The target was GrxC, a glutaredoxin-family protein from an uncultured Caudovirales phage: MTYTIYGRSGCQPCQQAKALLESKGEEFKYMDVLDLPKEELGDFLSKGFKTVPQIFWEETHIGGLDALKQRINKEI

The starting design was a 79-residue minibinder: SFFKKFKKKLLAKKKKGPATRKELKEVIMEIVDELEEAIEEIKKGKGGGDDDDEVEEILDAAMEIVQDIIEEAKKKAKN

Structure prediction before any mutation:
């Protein structure tokens, strides 16, 4: 089971999300939005997010960096 | 400026007032095309490390305008 981070190059909150998951030993995939095929980029934009990063647990949308922090802090 | 011209193009697409899922998809894919063209132009200019800043501004504008389009379409659907 894995996290997926949608982000972009040069995004500091995206790097913070990566560092947080790494510090907890969690497995994740990192998707640069601007490297997505056009159809997948269109699908991402159609979700109406205003910011990156956007983080998923499997297929469930968690939210951004703050949502990830809250999720991780609730786990022992 | 290049960024202001890009933003003006996207705002014109917002003015079309897409309301249906088909209209939304068509406008979003037009914005994707404009976004990829803008990124190519930035890379062609071979700016130093500032290319990432320009790409960030372009992406942020596209996401904000798409979100606005979606919210306006939701309001129309509720009528």
């Amino acid at each position: 089971m894995t996290y997926t981070i949608y982000g972009r190059s040069g995004c500091q909150p995206c790097q913070q999300a990566k560092a947080l998951l790494e510090s907890k030993g969690e497995e994740f995939k990192y998707m640069d939005v601007l490297d997505l095929p056009k159809e997948e980029l269109g699908d991402f934009l159609s979700k109406g997010f205003k910011t990156v990063p956007q983080i998923f647990w499997e297929e469930t949308h968690i939210g951004g960096l703050d949502a990830l922090k809250q999720r991780i802090n609730k786990e022992i | 400026s290049f960024f202001k011209k890009f933003k003006k193009k996207l705002l014109a697409k917002k003015k079309k007032g897409p309301a249906t899922r088909k209209e939304l998809k068509e406008v979003i894919m037009e914005i994707v095309d404009e976004l990829e063209e803008a990124i190519e132009e930035i890379k062609k200019g071979k700016g130093g490390g500032d290319d990432d800043d320009e790409v960030e501004e372009i992406l942020d504008a596209a996401m904000e305008i798409v979100q606005d389009i979606i919210e306006e379409a939701k309001k129309k659907a509720k009528n």

The site on the target combined a helical surface, running from Val33 to Lys47, with loops at Arg8 to Gly10 and Gly48 to Val52. Binder helix 2 lay along the helical surface, while helix 3 also reached the loops. All structures here were predicted, and all outcomes were computed from their interfaces rather than measured. Each candidate was made by mutating the template, meaning the best binder so far.

The first candidate carried Glu56→Asn and Met63→Tyr, and by the model it was less likely to bind than the starting design. Asn56 traded a salt bridge with target Arg8 for a hydrogen bond to the backbone of target Ser9. Met63 had rested against the target loop from Phe49 to Val52, whereas tyrosine lay against target Phe44 and Leu45. A rigid ring may follow that loop less well than flexible methionine, though either mutation could have been responsible.

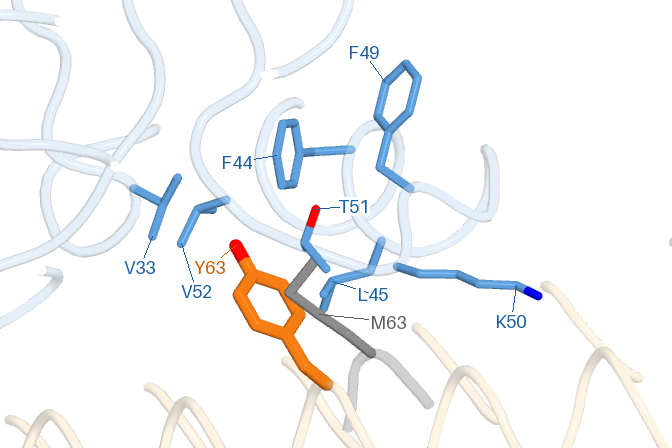
Met63→Tyr, with the old side chain gray, the new one orange, and target residues including Phe44, Leu45 and Phe49 blue. The close-ups each come from a single predicted structure, whose polar contacts are dashed; some don't hold up in repeat predictions, and the text doesn't count them.

Lys25→Ala with Glu56→Asp left the modelled likelihood of binding about the same, and the template stayed. Lys25 had only grazed target Glu39, so alanine gave up little. The shorter Asp56 preserved the salt bridge to target Arg8 and added a backbone hydrogen bond, while binder Asp60 also paired with that arginine. These extra polar contacts brought no evident benefit.

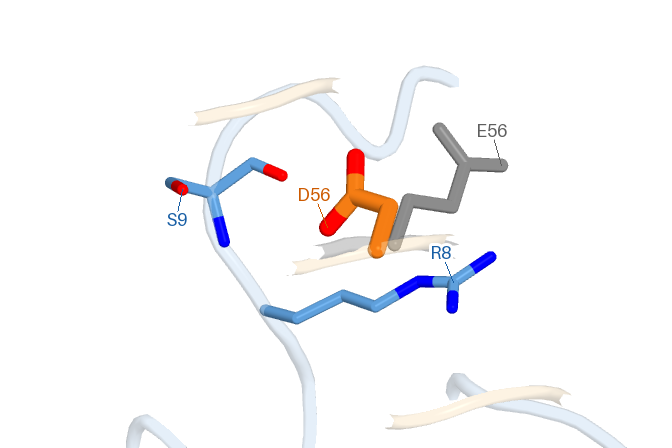
Glu56→Asp beside target Arg8 and Ser9.

Next came Asp52→Arg and Val66→Leu, a candidate the model judged less likely to bind. Position 52 still only brushed target Ser9, and leucine met target Leu45 as valine had. Binder Val55 even gained contact with target Leu34, so the contacts did not explain the decline.

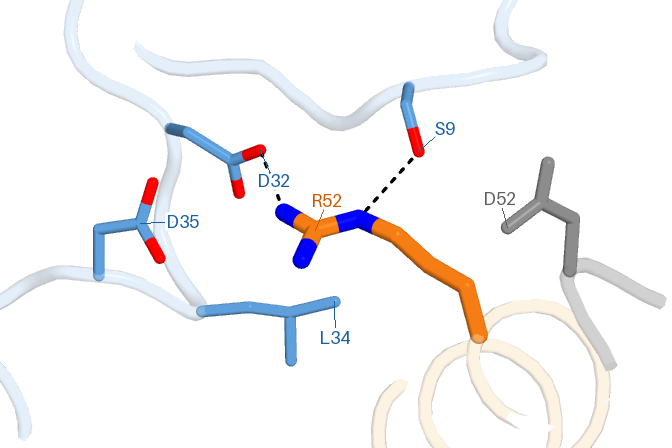
Asp52→Arg with target Ser9, Asp32, Leu34 and Asp35.

Combining Glu36→Gln with Met63→Gln made binding less likely, by the model. Gln36 stayed against target Lys38 but, lacking a charge, lost the salt bridge. Gln63 touched target Leu45 and hydrogen-bonded to the backbone of target Phe49, in place of methionine's broad contact with the loop. Both replacements of Met63 had now given up that packing, which suggested that it mattered, although neither was tested alone.

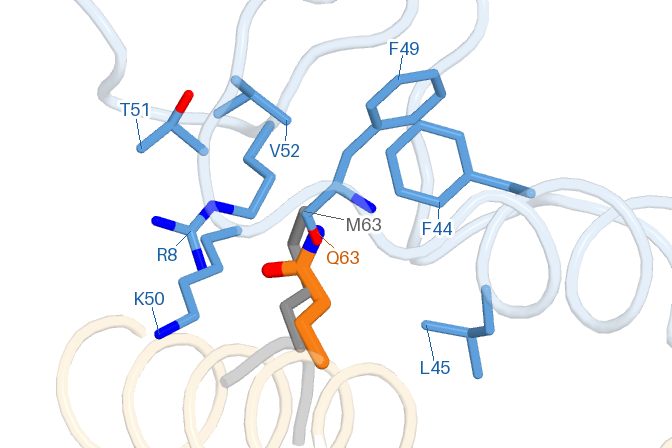
Met63→Gln among target Leu45, Phe49, Lys50, Thr51 and Val52.

With Glu56→Ala and Gln67→Ala, the binder was predicted to be more likely to bind, and it became the template. Ala56 still touched target Arg8 without the salt bridge, and Ala67 kept glutamine's contacts with target Gly48 and Lys50. Binder Met63 now reached target Phe44 as well, and binder Asp68 formed a salt bridge with target Lys50. Alanine favors helices and takes little room, so the pair may have helped helix 3 settle against the loops.

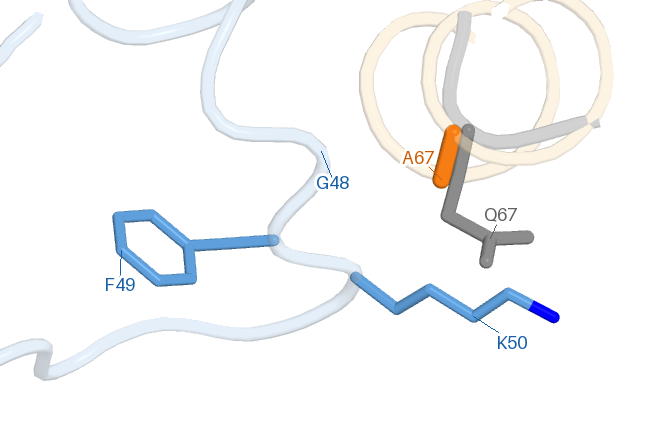
Gln67→Ala next to target Gly48, Phe49 and Lys50.

On this new template, Glu36→Gln and Ala67→Gly gave a candidate about as likely to bind, by the model, and neither was kept. Gln36 left target Lys38 for target Leu41, glycine made only faint contact with target Gly48 and Lys50, and binder Leu35 came away from target Leu34. The salt bridge from Glu36 thus seemed dispensable, pointing to Met63→Gln as the likelier cause of the earlier decline.

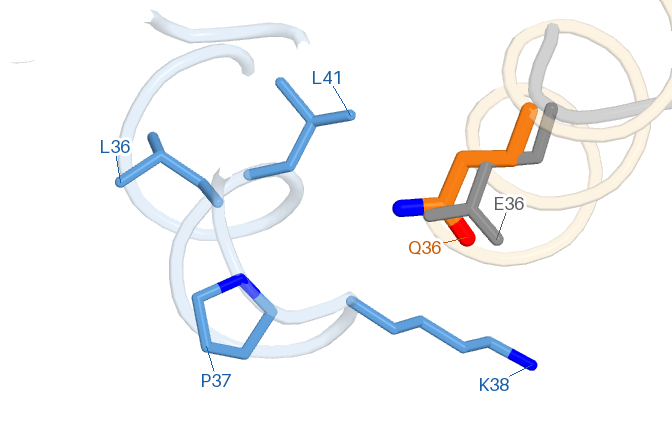
Glu36→Gln with target Leu36, Pro37, Lys38 and Leu41.

The pair Asp52→Asn and Ala67→Leu made no real difference to the predicted chance of binding, so the template stood. Asn52 gained a hydrogen bond to target Ser9. Leu67 lay against target Gly48 and Lys50, as alanine had, while binder Asp68 lost its salt bridge to that lysine. Position 67 apparently had room for a larger side chain, so small size alone was an unlikely explanation for the earlier gain.

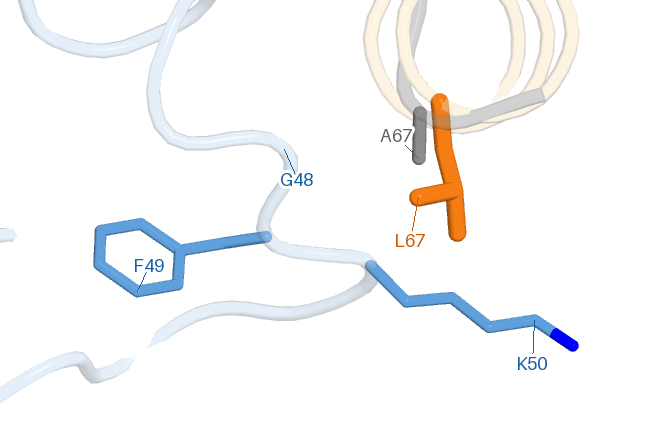
Ala67→Leu alongside target Gly48, Phe49 and Lys50.

A candidate combining Lys25→Arg, Ile39→Val, Asp52→Glu and Ala77→Met was more likely to bind, by the model, and all four mutations entered the template. Lys25 had by then been forming a salt bridge with target Glu39. Arginine kept it, added another to target Asp43, hydrogen-bonded to the Glu39 backbone and lay over target Gly42. Its broad guanidinium group can engage several oxygens at once, which plausibly suited this acidic patch. Glu52 gained a hydrogen bond to target Ser9, Val39 stayed on target Leu34, and Met77 made no lasting contact. Arginine changed the contacts most, but its share of the gain was not isolated.

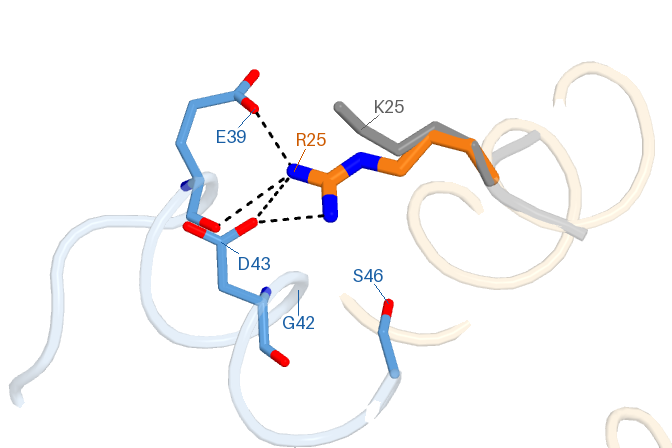
Lys25→Arg with target Glu39, Gly42, Asp43 and Ser46.

Arg25→Gln together with Leu35→Phe lowered the modelled likelihood of binding. The shorter, neutral glutamine held none of arginine's contacts. Phe35 reached target Leu41 as well as Leu34, and binder Val55 also met that Leu34, but binder Val39 lost it and binder Met29 left target Glu39. Both the vacated acidic patch and rearrangement around the bulky ring could have contributed.

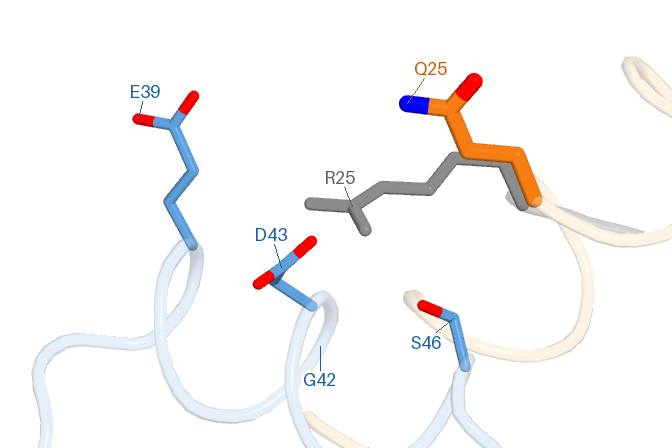
Arg25→Gln with target Glu39, Gly42, Asp43 and Ser46.

Helix 3 then received Glu52→Arg, Ala56→Ser, Ala67→Thr and Asp68→Tyr, and the model found the result less likely to bind. Arg52 lost the hydrogen bond to target Ser9, while Ser56 remained against target Arg8. Thr67 hydrogen-bonded to the backbone of target Gly48 and Phe49, and Tyr68 lost aspartate's light touch on target Lys50. Arginine at 52 had now appeared in two poorer candidates, perhaps because a positive charge sat badly near target Arg8, though the other mutations clouded that inference.

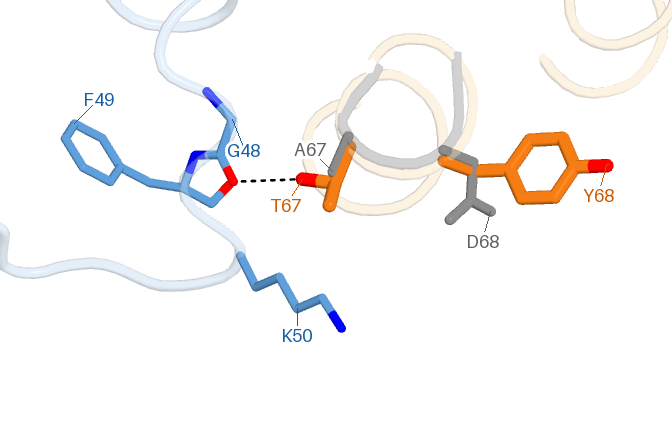
Ala67→Thr and Asp68→Tyr by target Gly48, Phe49 and Lys50.

With Arg25→Tyr and Met63→Ser, the candidate was far less likely to bind, by the model. It could not be placed reliably on the target, so there were no new contacts to read. Tyrosine lacked the charge that had paired with target Glu39 and Asp43, and serine was presumably too small and polar to cover target Phe44, Phe49 and Val52. The binder may have lost an anchor on each contacting helix at once.

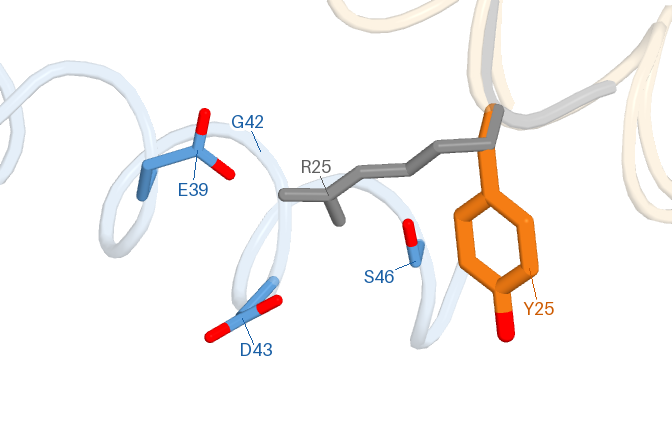
Arg25→Tyr, laid onto the earlier design's pose, with target Glu39, Gly42 and Asp43.

Glu36→Ile and Glu64→Arg raised the predicted likelihood of binding, and both were carried forward. Ile36 gave up the salt bridge to target Lys38 and only skimmed that residue. Arg64 just reached target Lys50, where glutamate had made no stable contact. These contacts did not account for the improvement, although they again suggested that position 36 needed no salt bridge.

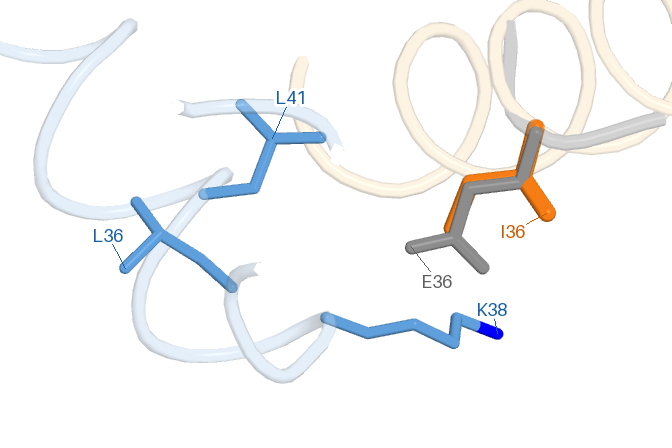
Glu36→Ile near target Leu36, Lys38 and Leu41.

Against that template, a candidate with Val27→Arg and Val32→Ala came out less likely to bind in the model. Position 27 had no persistent contact with the target before or after. Val32 had nestled against target Lys38 and Leu41, but alanine reached only Leu41, and binder Arg25 lost its hydrogen bond to the backbone of target Glu39. New contacts from binder Ile28 to target Leu45 and from binder Asp33 to target Lys38 evidently did not compensate.

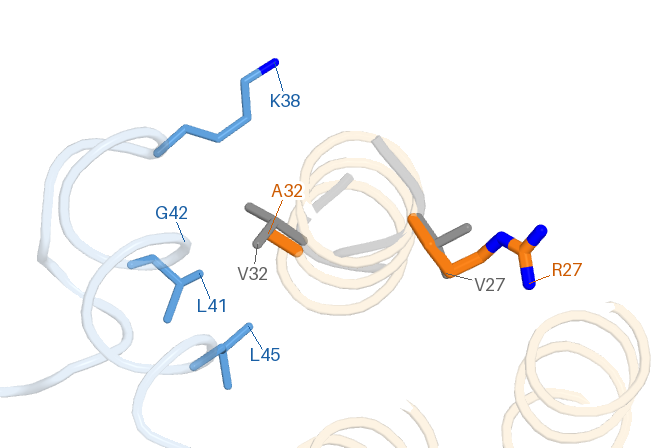
Val32→Ala and Val27→Arg with target Lys38, Leu41, Gly42 and Leu45.

When Val32→Ala was paired with Leu10→Met, the model again made binding less likely. Position 10, in helix 1, did not engage the target, and Ala32 once more kept target Leu41 but lost target Lys38. Two declines with different, noncontacting partners implicated the shared mutation. Valine's branched side chain probably filled space against the hydrocarbon stem of that lysine, which a methyl group could not.

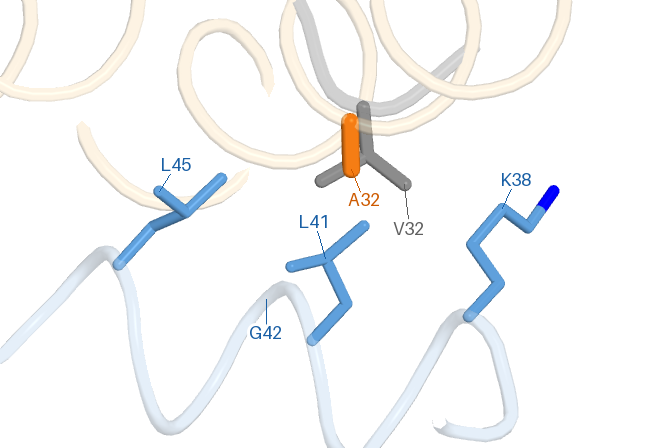
Val32→Ala facing target Lys38, Leu41, Gly42 and Leu45.

Leu35→Ile and Val66→Ala left the binder roughly as likely to bind as before, by the model, and the template was retained. Ile35 only brushed target Leu34 and Leu45, and Ala66 lost valine's contact with that Leu45. Binder Ile28 and Val39 also drew away from target Ser46 and Leu34, respectively. The contacts offered no clear reason why this thinner packing was tolerated.

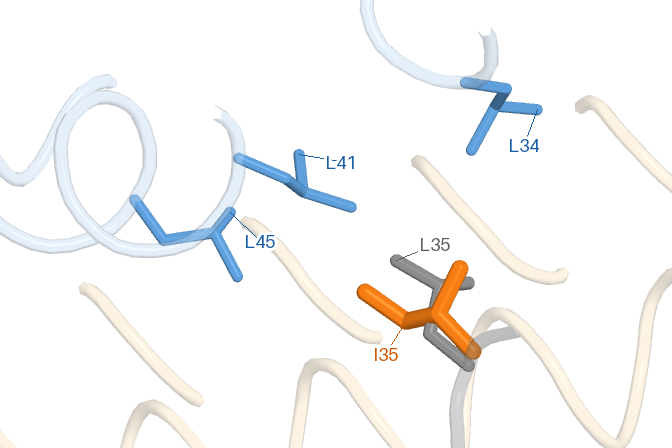
Leu35→Ile among target Leu34, Leu41 and Leu45.

After Ile28→Ser and Val55→Met, binding was predicted to be less likely. Isoleucine had covered target Gly42 and Ser46, whereas serine offered only a hydrogen bond to Ser46. Binder Arg25 lost its hydrogen bond to the backbone of target Glu39, and binder Met29 lost contact with the same residue, although Met55 sat more fully against target Leu34. Glycine leaves a shallow hollow on a helix, and a bulky nonpolar residue at 28 may have been needed to fill it.

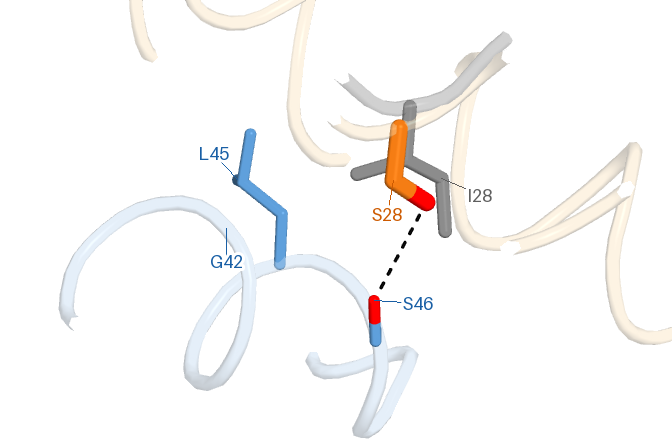
Ile28→Ser opposite target Gly42, Leu45 and Ser46.

A candidate bearing Ile42→Val, Val55→Ala, Ile70→Thr and Lys78→Ser was less likely to bind, according to the model. Binder positions 42 and 78 made no sustained contact, and position 55 only grazed target Leu34 with either side chain. The clearest change was at 70, where the smaller, more polar threonine scarcely reached target Ser46. That lost packing was a plausible cause, though effects within the binder could not be excluded.

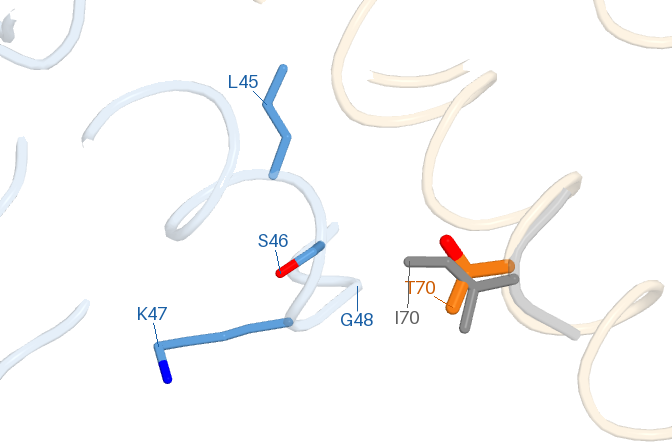
Ile70→Thr beside target Leu45, Ser46, Lys47 and Gly48.

The best design overall carried Lys25→Arg, Glu36→Ile, Ile39→Val, Asp52→Glu, Glu56→Ala, Glu64→Arg, Gln67→Ala and Ala77→Met. By the model it was far more likely to bind than the starting design, and its interface was predicted with confidence.

Its sequence was: SFFKKFKKKLLAKKKKGPATRKELREVIMEIVDELIEAVEEIKKGKGGGDDEDEVAEILDAAMRIVADIIEEAKKKMKN

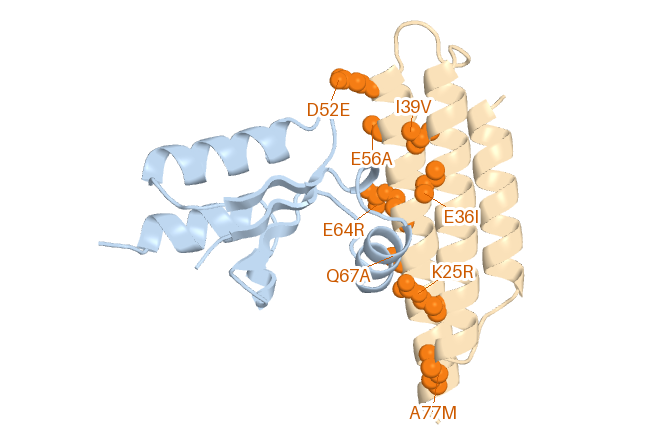
The whole final complex, with the target pale blue, the binder pale orange, and side chains that differ from the start as orange spheres.

On binder helix 2, the predictions favored arginine at 25, spanning target Glu39 and Asp43, followed by branched nonpolar residues: Ile28 over target Gly42 and Ser46, and Val32 against target Lys38 and Leu41. On helix 3, they favored a long, flexible, nonpolar Met63 against target Phe44 and the loop from Phe49 to Val52, and probably Ile70 against target Ser46. Binder Met29, Asp33 and Leu59 also contributed contacts but were never varied. Since mutations always came in groups, each preference remained an inference.

Elsewhere on the binder, alanine served well at 56 and 67, glutamate at 52 reached target Ser9, and the salt bridges from 36 and 56 appeared unnecessary. The predictions went against candidates that shrank 28, 32 or 70, replaced Arg25 or Met63, or put arginine at 52. Above all, they favored keeping the nonpolar packing at 28, 32 and 63, even where a polar replacement offered a new hydrogen bond.